Researcher: The target is coenzyme PQQ synthesis protein D (PqqD) from Eubacteriales.

Target sequence: MDRNTLIHLKKQISVTDLSGEKVMIDFDSGKYYMLKGVGNDIWDLIQSDITAGEIINKLLSEYDVTEDVCTSSVFTFLTKLKEIEFID

Starting antibody Fv, numbered sequentially along each chain: VH: EVQLVESGGGLVQPGGSLRLSCAASGFKLGDFYSHWVRQAPGKGLEWLGEIDTKDGDTDYADSVKGRFTISADTSKNTAYLQMNSLRAEDTAVYYCARSTGIMPGLGLQYWGQGTLVTVSS VL: DIQMTQSPSSLSASVGDRVTITCRASQDIDDELAWYQQKPGKAPKLLIYSASSLQSGVPSRFSGSGSGTDFTLTISSLQPEDFATYYCQQEYDYPYTFGQGTKVEIK

The predicted pose of the binder on its target:
Amino acid sequence: MDRNTLIHLKKQISVTDLSGEKVMIDFDSGKYYMLKGVGNDIWDLIQSDITAGEIINKLLSEYDVTEDVCTSSVFTFLTKLKEIEFID
Amino acid sequence: EVQLVESGGGLVQPGGSLRLSCAASGFKLGDFYSHWVRQAPGKGLEWLGEIDTKDGDTDYADSVKGRFTISADTSKNTAYLQMNSLRAEDTAVYYCARSTGIMPGLGLQYWGQGTLVTVSS
Amino acid sequence: DIQMTQSPSSLSASVGDRVTITCRASQDIDDELAWYQQKPGKAPKLLIYSASSLQSGVPSRFSGSGSGTDFTLTISSLQPEDFATYYCQQEYDYPYTFGQGTKVEIK
């Protein structure tokens, strides 16, 4: 995972809003995943193809956060999405 | 760079109380989870509890429930561990740690260097 | 509480060896397991989360596998800086218990 990695949703995922948080349901595995806070923002950004670097830059413009913290947090989340086969 | 710095450790007698602080230097990316983990000398890691800074919800390990209280002051980017009714077996290095508020279950990404608490007569 | 049992408790290995550490949960924890490295006098460092996801900045010689109750941390080619104690932790249910640790020493 690096800033040039293109983020592309591999499949359509059912999402339900519960009290302002997204719950993602993967019917292939039968598992649920909850998104909180900034996770909702990242999820919205990846609904269209976008690079990891573009996600980081958007978050840096919206949050008072250091580049290192933002990059690490984004990579941690996107790596999880890749492992559960939500993104390529 | 994010740094977590624990403070407030020291020598205390059994039955005593101590308050640990965990201050972050750097900025946070939204809400987060703050955890406390301790390690007795020569022993393994023991998770003590967590606070969700969004709503103040806490959870504790049975070994400390009722004696320890976790709180946070988000305006100071600081978490606290209030320790009451201390026992000799509470002697340990106390770490604070944080996990991102993006999604649960992504591990503890940030750790402080620890502060030593010694409970001895 | 979910008990996490690591094997072995300690091992000796040479630089270049393939090292395997296992972690067993007392119940199904799905993939909600993290691995940490701790060097003497230092705080733990996250290596692997969600059983198999490599944390940013961690060398690719580290890998994790497993789901359910049985999990493995593998170091494909041990380096001098990898001599440390390794802990697993489950994040499936409170309290988020750690394994007892595995010490990796130089042979």

Modeller: All structures and binding effects here come from prediction, not measurement.

Researcher: The first step changes heavy-chain CDR-H3, with L to I at position 106 and Y to S at position 110. What happens?

Modeller: Predicted affinity falls sharply, so the starting design remains the template. Heavy-chain L106 packs against T76 and K80 on a target helix, while Y110 only grazes target V69, S72 and S73. Isoleucine branches closer to the backbone, and serine removes a ring. The variant cannot be placed reliably, and either substitution could be responsible.

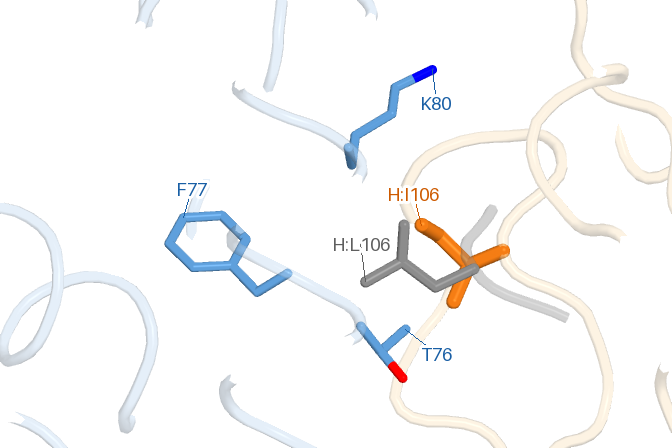
Heavy-chain L106I, overlaid on the template's pose near target T76, F77 and K80, with the old side chain gray, the new one orange and target residues blue. The close-ups each come from a single predicted structure, whose polar contacts are dashed; the text counts only contacts that most of the models share.

Researcher: What about Y to I at heavy-chain position 110, with D to G at light-chain position 30, in CDR-L1?

Modeller: The pair is predicted to impair binding. Glycine gives up the salt bridge from light-chain D30 to target K31, and isoleucine replaces a flat ring with a shorter, branched group. Without a dependable pose, the lost charge pair is only a plausible cause.

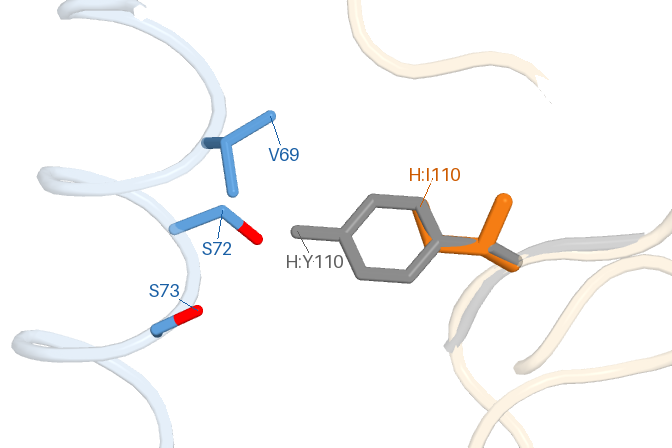
Heavy-chain Y110I, overlaid on the template's pose beside target V69, S72 and S73.

Researcher: And G to S at heavy-chain position 30, in CDR-H1, with S to R at light-chain position 53, in CDR-L2?

Modeller: That is a large predicted loss. Both original residues make only faint contact, the glycine with target V38 and Y63, the serine with target T79, K80 and E83. Arginine might crowd that helix or repel K80, and the loop may need glycine's flexibility, but the variant's placement is too uncertain to tell.

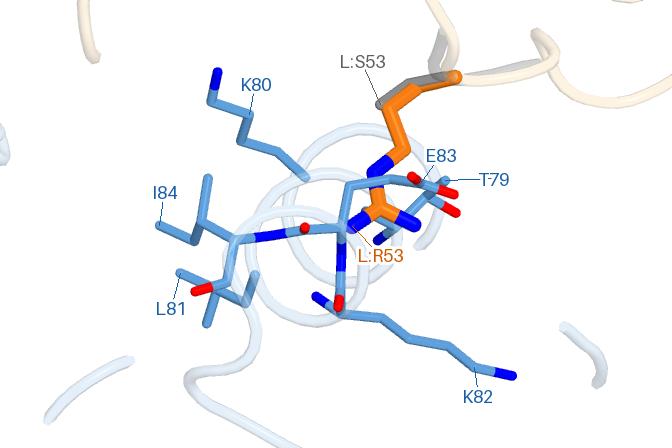
Light-chain S53R, overlaid on the template's pose beside target T79 through I84.

Researcher: How does the heavy chain take L to H at position 29 and Y to L at position 110?

Modeller: Predicted affinity is much lower. Heavy-chain L29 in CDR-H1 rests on a hydrophobic patch of target V38, Y63 and V65, which probably suits polar histidine poorly. Position 110 also loses its ring, though, and no reliable complex emerges to distinguish the effects.

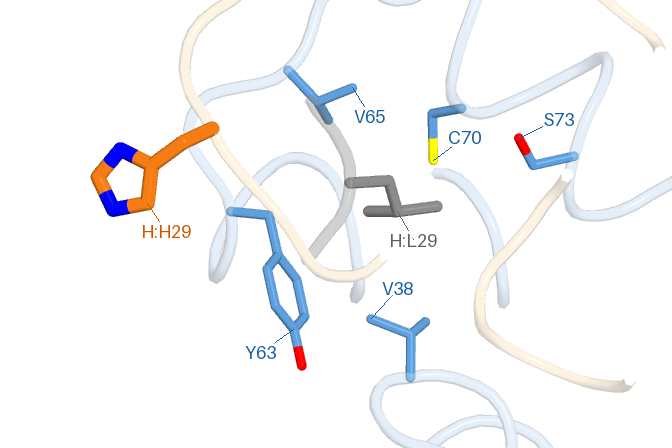
Heavy-chain L29H, overlaid on the template's pose near target V38, Y63 and V65.

Researcher: Next is Y to F at heavy-chain position 110, with S to G at light-chain position 52, in CDR-L2.

Modeller: This is expected to enhance affinity, and it becomes the template. Where tyrosine only grazes the target helix, phenylalanine packs against V69 and S72. Dropping the hydroxyl may let the ring settle closer. Light-chain position 52 loses its hydrogen bond to target E83, so that bond appears dispensable, although neither substitution can take sole credit.

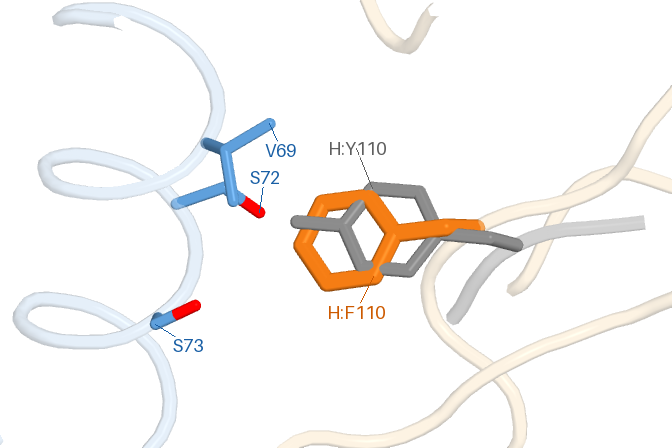
Heavy-chain Y110F with target V69, S72 and S73.

Researcher: What follows from L to P at position 29 and G to S at position 30, both in the heavy chain?

Modeller: Predicted affinity falls. Proline removes the leucine that covers target V38, Y63 and V65, and serine replaces a glycine lying lightly against Y63. Both restrict the backbone and could reshape CDR-H1, though the resulting pose is unresolved.

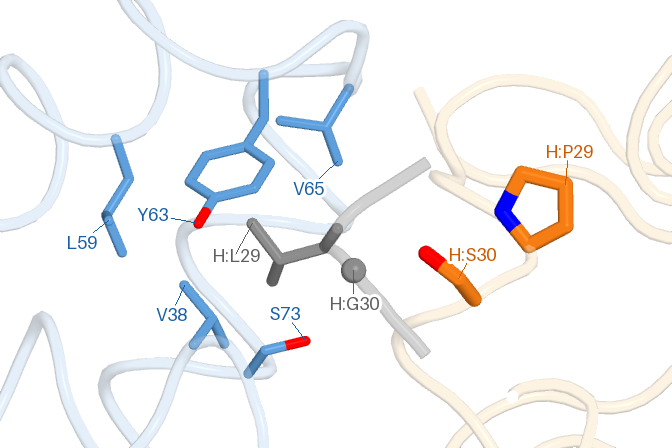
Heavy-chain L29P and G30S, overlaid on the template's pose near target V38, Y63 and V65.

Researcher: Suppose heavy-chain CDR-H3 gets M to Q at position 103 and F to H at position 110.

Modeller: That is expected to reduce affinity greatly. Heavy-chain M103 lies against the target's aromatic Y33 and F77, and F110 against target V69 and S72. The replacements are similar in size but more polar, so burying them probably costs more. No trustworthy pose is available to confirm this.

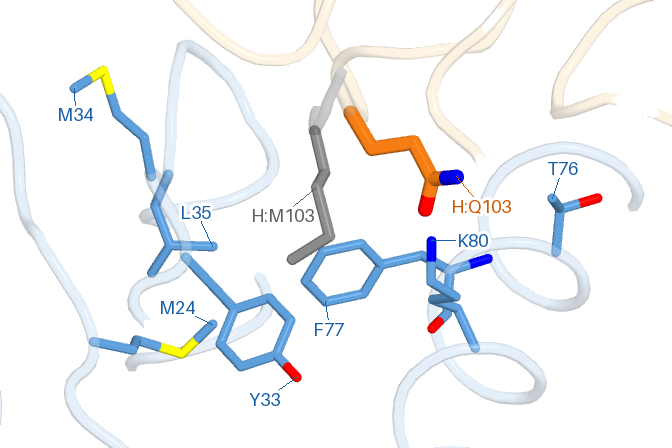
Heavy-chain M103Q with target residues including Y33, F77 and K80.

Researcher: What about T to D at heavy-chain position 100, in CDR-H3, and Y to N at light-chain position 49, in the framework?

Modeller: The predicted loss is large. Heavy-chain T100 packs against target S73, while light-chain Y49 both covers target T76 and hydrogen-bonds to its backbone. Aspartate brings a charge to a packing site, and asparagine lacks tyrosine's reach. Either might disturb the fit, and the variant has no well-defined placement.

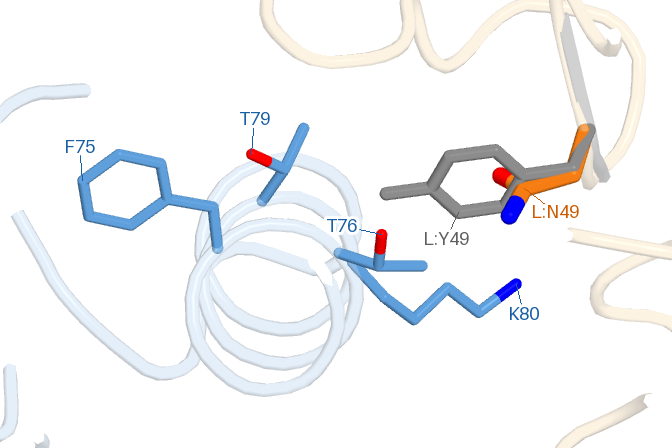
Light-chain Y49N, overlaid on the template's pose near target F75, T76, T79 and K80.

Researcher: Now the heavy chain takes P to I at position 104, in CDR-H3, and F to Y at position 110.

Modeller: Predicted affinity is lower. Proline hardly reaches target M34, whereas isoleucine forms a backbone hydrogen bond with it and packs against M34 and K36. Heavy-chain M103 also picks up target L35. But Y110 loosens from target V69 and S72, heavy-chain G26 loses its backbone bond to target T66, and heavy-chain K28 stops packing on target D64. These losses seem to outweigh the local gains.

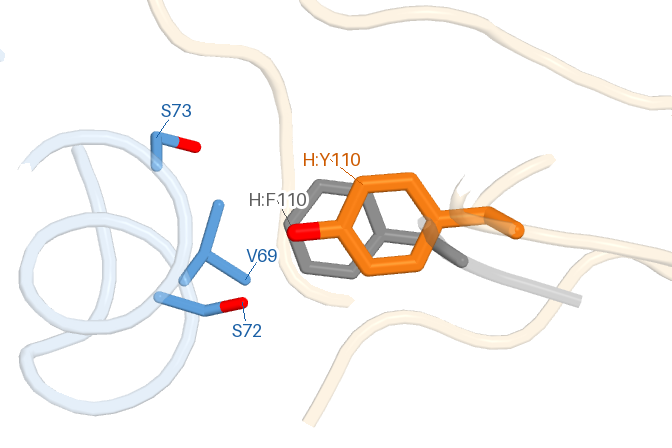
Heavy-chain F110Y beside target V69, S72 and S73.

Researcher: And Y to N at heavy-chain position 33, in CDR-H1, with G to L at heavy-chain position 101, in CDR-H3?

Modeller: Together they are predicted to impair binding. Heavy-chain Y33 packs against target K36 and hydrogen-bonds to it, while asparagine keeps no stable contact. Leucine, like the glycine before it, only brushes K36. Heavy-chain K28 gains a salt bridge to target D64, but CDR-H1 loses backbone bonds to target D64 and T66, suggesting the loop shifts.

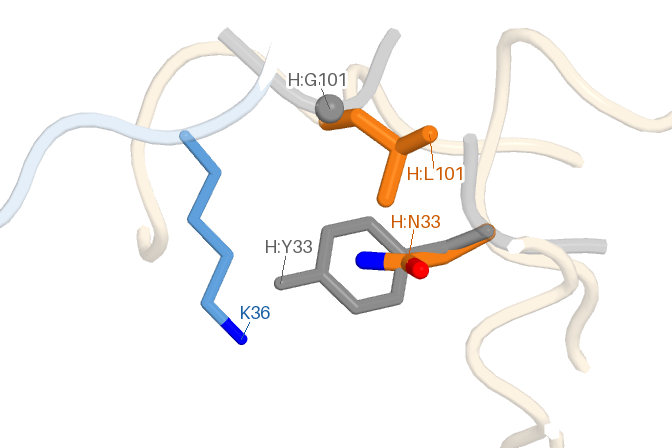
Heavy-chain G101L and Y33N with target K36.

Researcher: What does L to V at heavy-chain position 106 do alone?

Modeller: Predicted affinity drops steeply, and the bound arrangement becomes uncertain. Leucine spans target T76 and K80, whereas valine is shorter and branches next to the backbone. The isoleucine in the first step branches there too, so the site appears to need leucine's shape as well as its hydrophobicity.

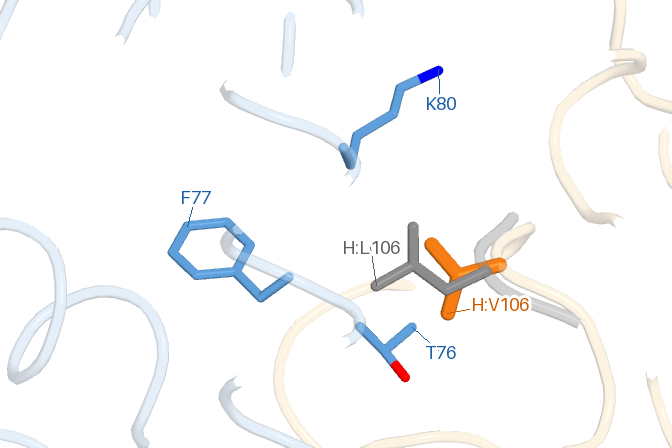
Heavy-chain L106V, overlaid on the template's pose near target T76, F77 and K80.

Researcher: And Y to H at heavy-chain position 33, also alone?

Modeller: That is a predicted loss. Histidine makes only marginal contact with target K36, without tyrosine's packing or hydrogen bond. Further off, heavy-chain L29 leaves target V38 and F110 leaves target V69. Taken with the asparagine variant, this suggests that the lysine needs a large ring alongside it.

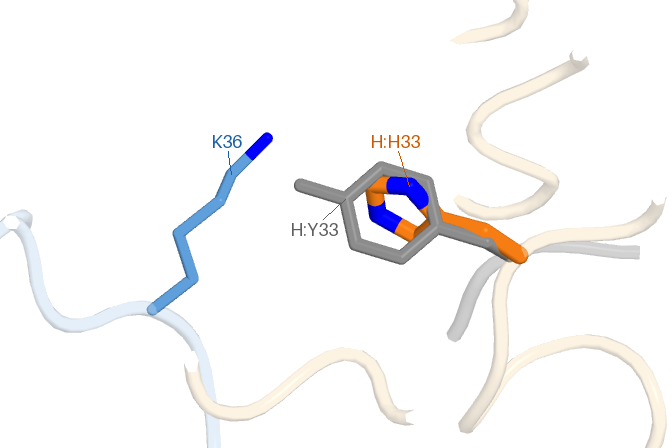
Heavy-chain Y33H with target K36.

Researcher: How about I to F at heavy-chain position 102, in CDR-H3?

Modeller: Predicted affinity rises, and this becomes the template. Phenylalanine keeps isoleucine's backbone hydrogen bond to target K36 and its packing against target V38, G39, S73 and F77, and it also reaches target I42. Heavy-chain L106 gains contact with F77, although heavy-chain L29 loses V38. The larger ring seems to fill the mostly hydrophobic pocket between the helices more completely.

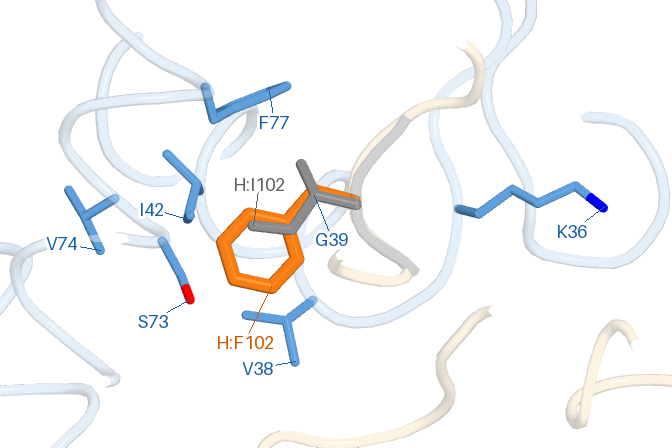
Heavy-chain I102F with target K36, V38, G39, I42, S73, V74 and F77.

Researcher: Next comes F to L at heavy-chain position 110, with Y to R at light-chain position 49.

Modeller: The pair is expected to reduce affinity substantially. It removes the rings that rest on target V69 and T76, along with tyrosine's hydrogen bond to the T76 backbone. Arginine also puts positive charge near target K80. These are likely costs, but the modelled complex is too doubtful to apportion them.

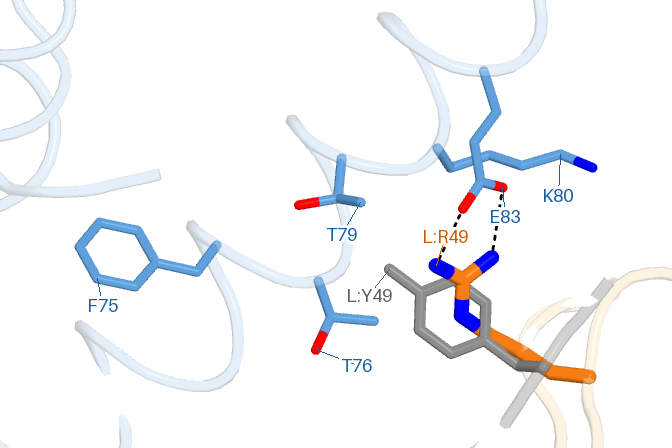
Light-chain Y49R with target F75, T76, T79, K80 and E83.

Researcher: What about K to Y at heavy-chain position 54, in CDR-H2, and L to N at heavy-chain position 106?

Modeller: Predicted affinity is far lower, with no convincing pose. Heavy-chain K54 is only loosely in touch with target E21 in this template, while L106 packs against target T76, F77 and K80. Given the valine result, I suspect the small, polar asparagine, though losing the positive charge near E21 may contribute.

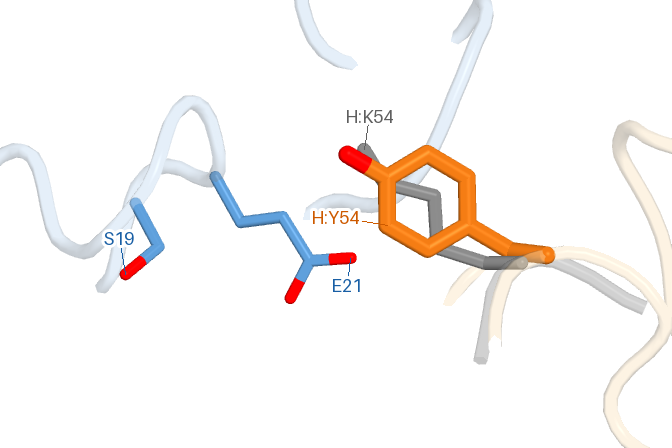
Heavy-chain K54Y, overlaid on the template's pose near target S19 and E21.

Researcher: And F to Y at heavy-chain position 110, with G to D at light-chain position 52?

Modeller: This brings a large predicted loss. Tyrosine restores the hydroxyl to the ring lying on target V69, and it packs poorly there in earlier models. Aspartate puts a negative charge where glycine skims target E83, so repulsion is possible. The variant's position is unclear, leaving both explanations tentative.

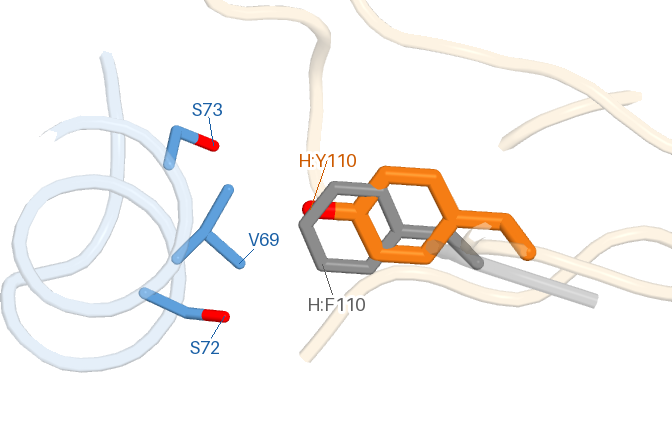
Heavy-chain F110Y alongside target V69, S72 and S73.

Researcher: What happens with F to M at heavy-chain position 27, in CDR-H1, and D to E at light-chain position 31, in CDR-L1?

Modeller: The pair is predicted to improve binding and is carried forward. Methionine keeps phenylalanine's packing against target V69. The longer glutamate switches its salt bridge from target K80 to target K31, which light-chain D30 also engages. Heavy-chain V2 loses contact with V69, and heavy-chain G26 loses a hydrogen bond to target T66. These contacts do not clearly explain the gain or assign it to either substitution.

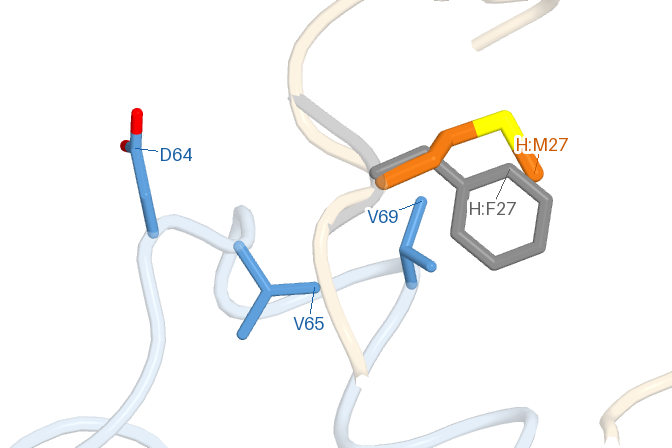
Heavy-chain F27M with target D64, V65 and V69.

Researcher: Which design is best overall?

Modeller: That one, with predicted affinity far higher than at the start and a confidently modelled interface. Its heavy chain carries F to M at position 27, I to F at 102 and Y to F at 110. Its light chain carries D to E at 31 and S to G at 52.

Final sequences: VH: EVQLVESGGGLVQPGGSLRLSCAASGMKLGDFYSHWVRQAPGKGLEWLGEIDTKDGDTDYADSVKGRFTISADTSKNTAYLQMNSLRAEDTAVYYCARSTGFMPGLGLQFWGQGTLVTVSS VL: DIQMTQSPSSLSASVGDRVTITCRASQDIDEELAWYQQKPGKAPKLLIYSAGSLQSGVPSRFSGSGSGTDFTLTISSLQPEDFATYYCQQEYDYPYTFGQGTKVEIK

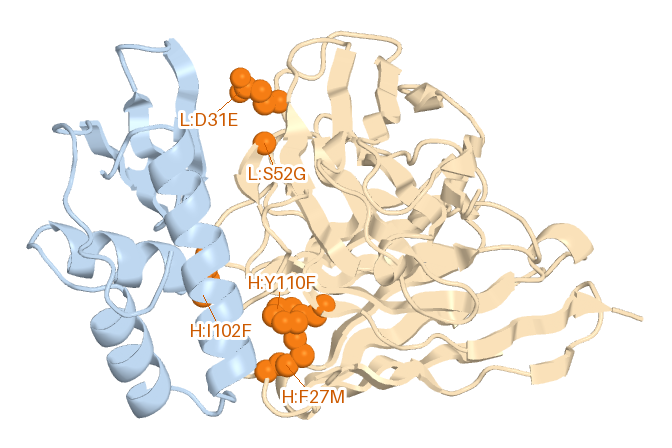
The final complex, with the target pale blue, the binder pale orange and side chains that differ from the start as orange spheres.

Researcher: What does this target want from a binder?

Modeller: The predictions favor hydrophobic side chains of the right shape along its helices. In the heavy chain, that means phenylalanine at 102 in the pocket lined by target V38, I42 and F77, leucine at 106 across target T76, F77 and K80, and methionine at 103 beside F77. Heavy-chain F110 and M27 cover target V69, L29 covers target Y63 and V65, and light-chain Y49 lies over target T76.

Around that core, they favor heavy-chain Y33 and D52 at target K36, acidic light-chain residues 30 and 31 at target K31, and backbone hydrogen bonds to target K36, D64 and T66.

They disfavor shortening heavy-chain L106 or shrinking heavy-chain Y33, each supported by a single substitution. With the weaker evidence of paired substitutions, they also argue against polar residues at the hydrophobic sites, losing the ring at heavy-chain 110 or light-chain 49, and placing like charges beside target K80 or E83.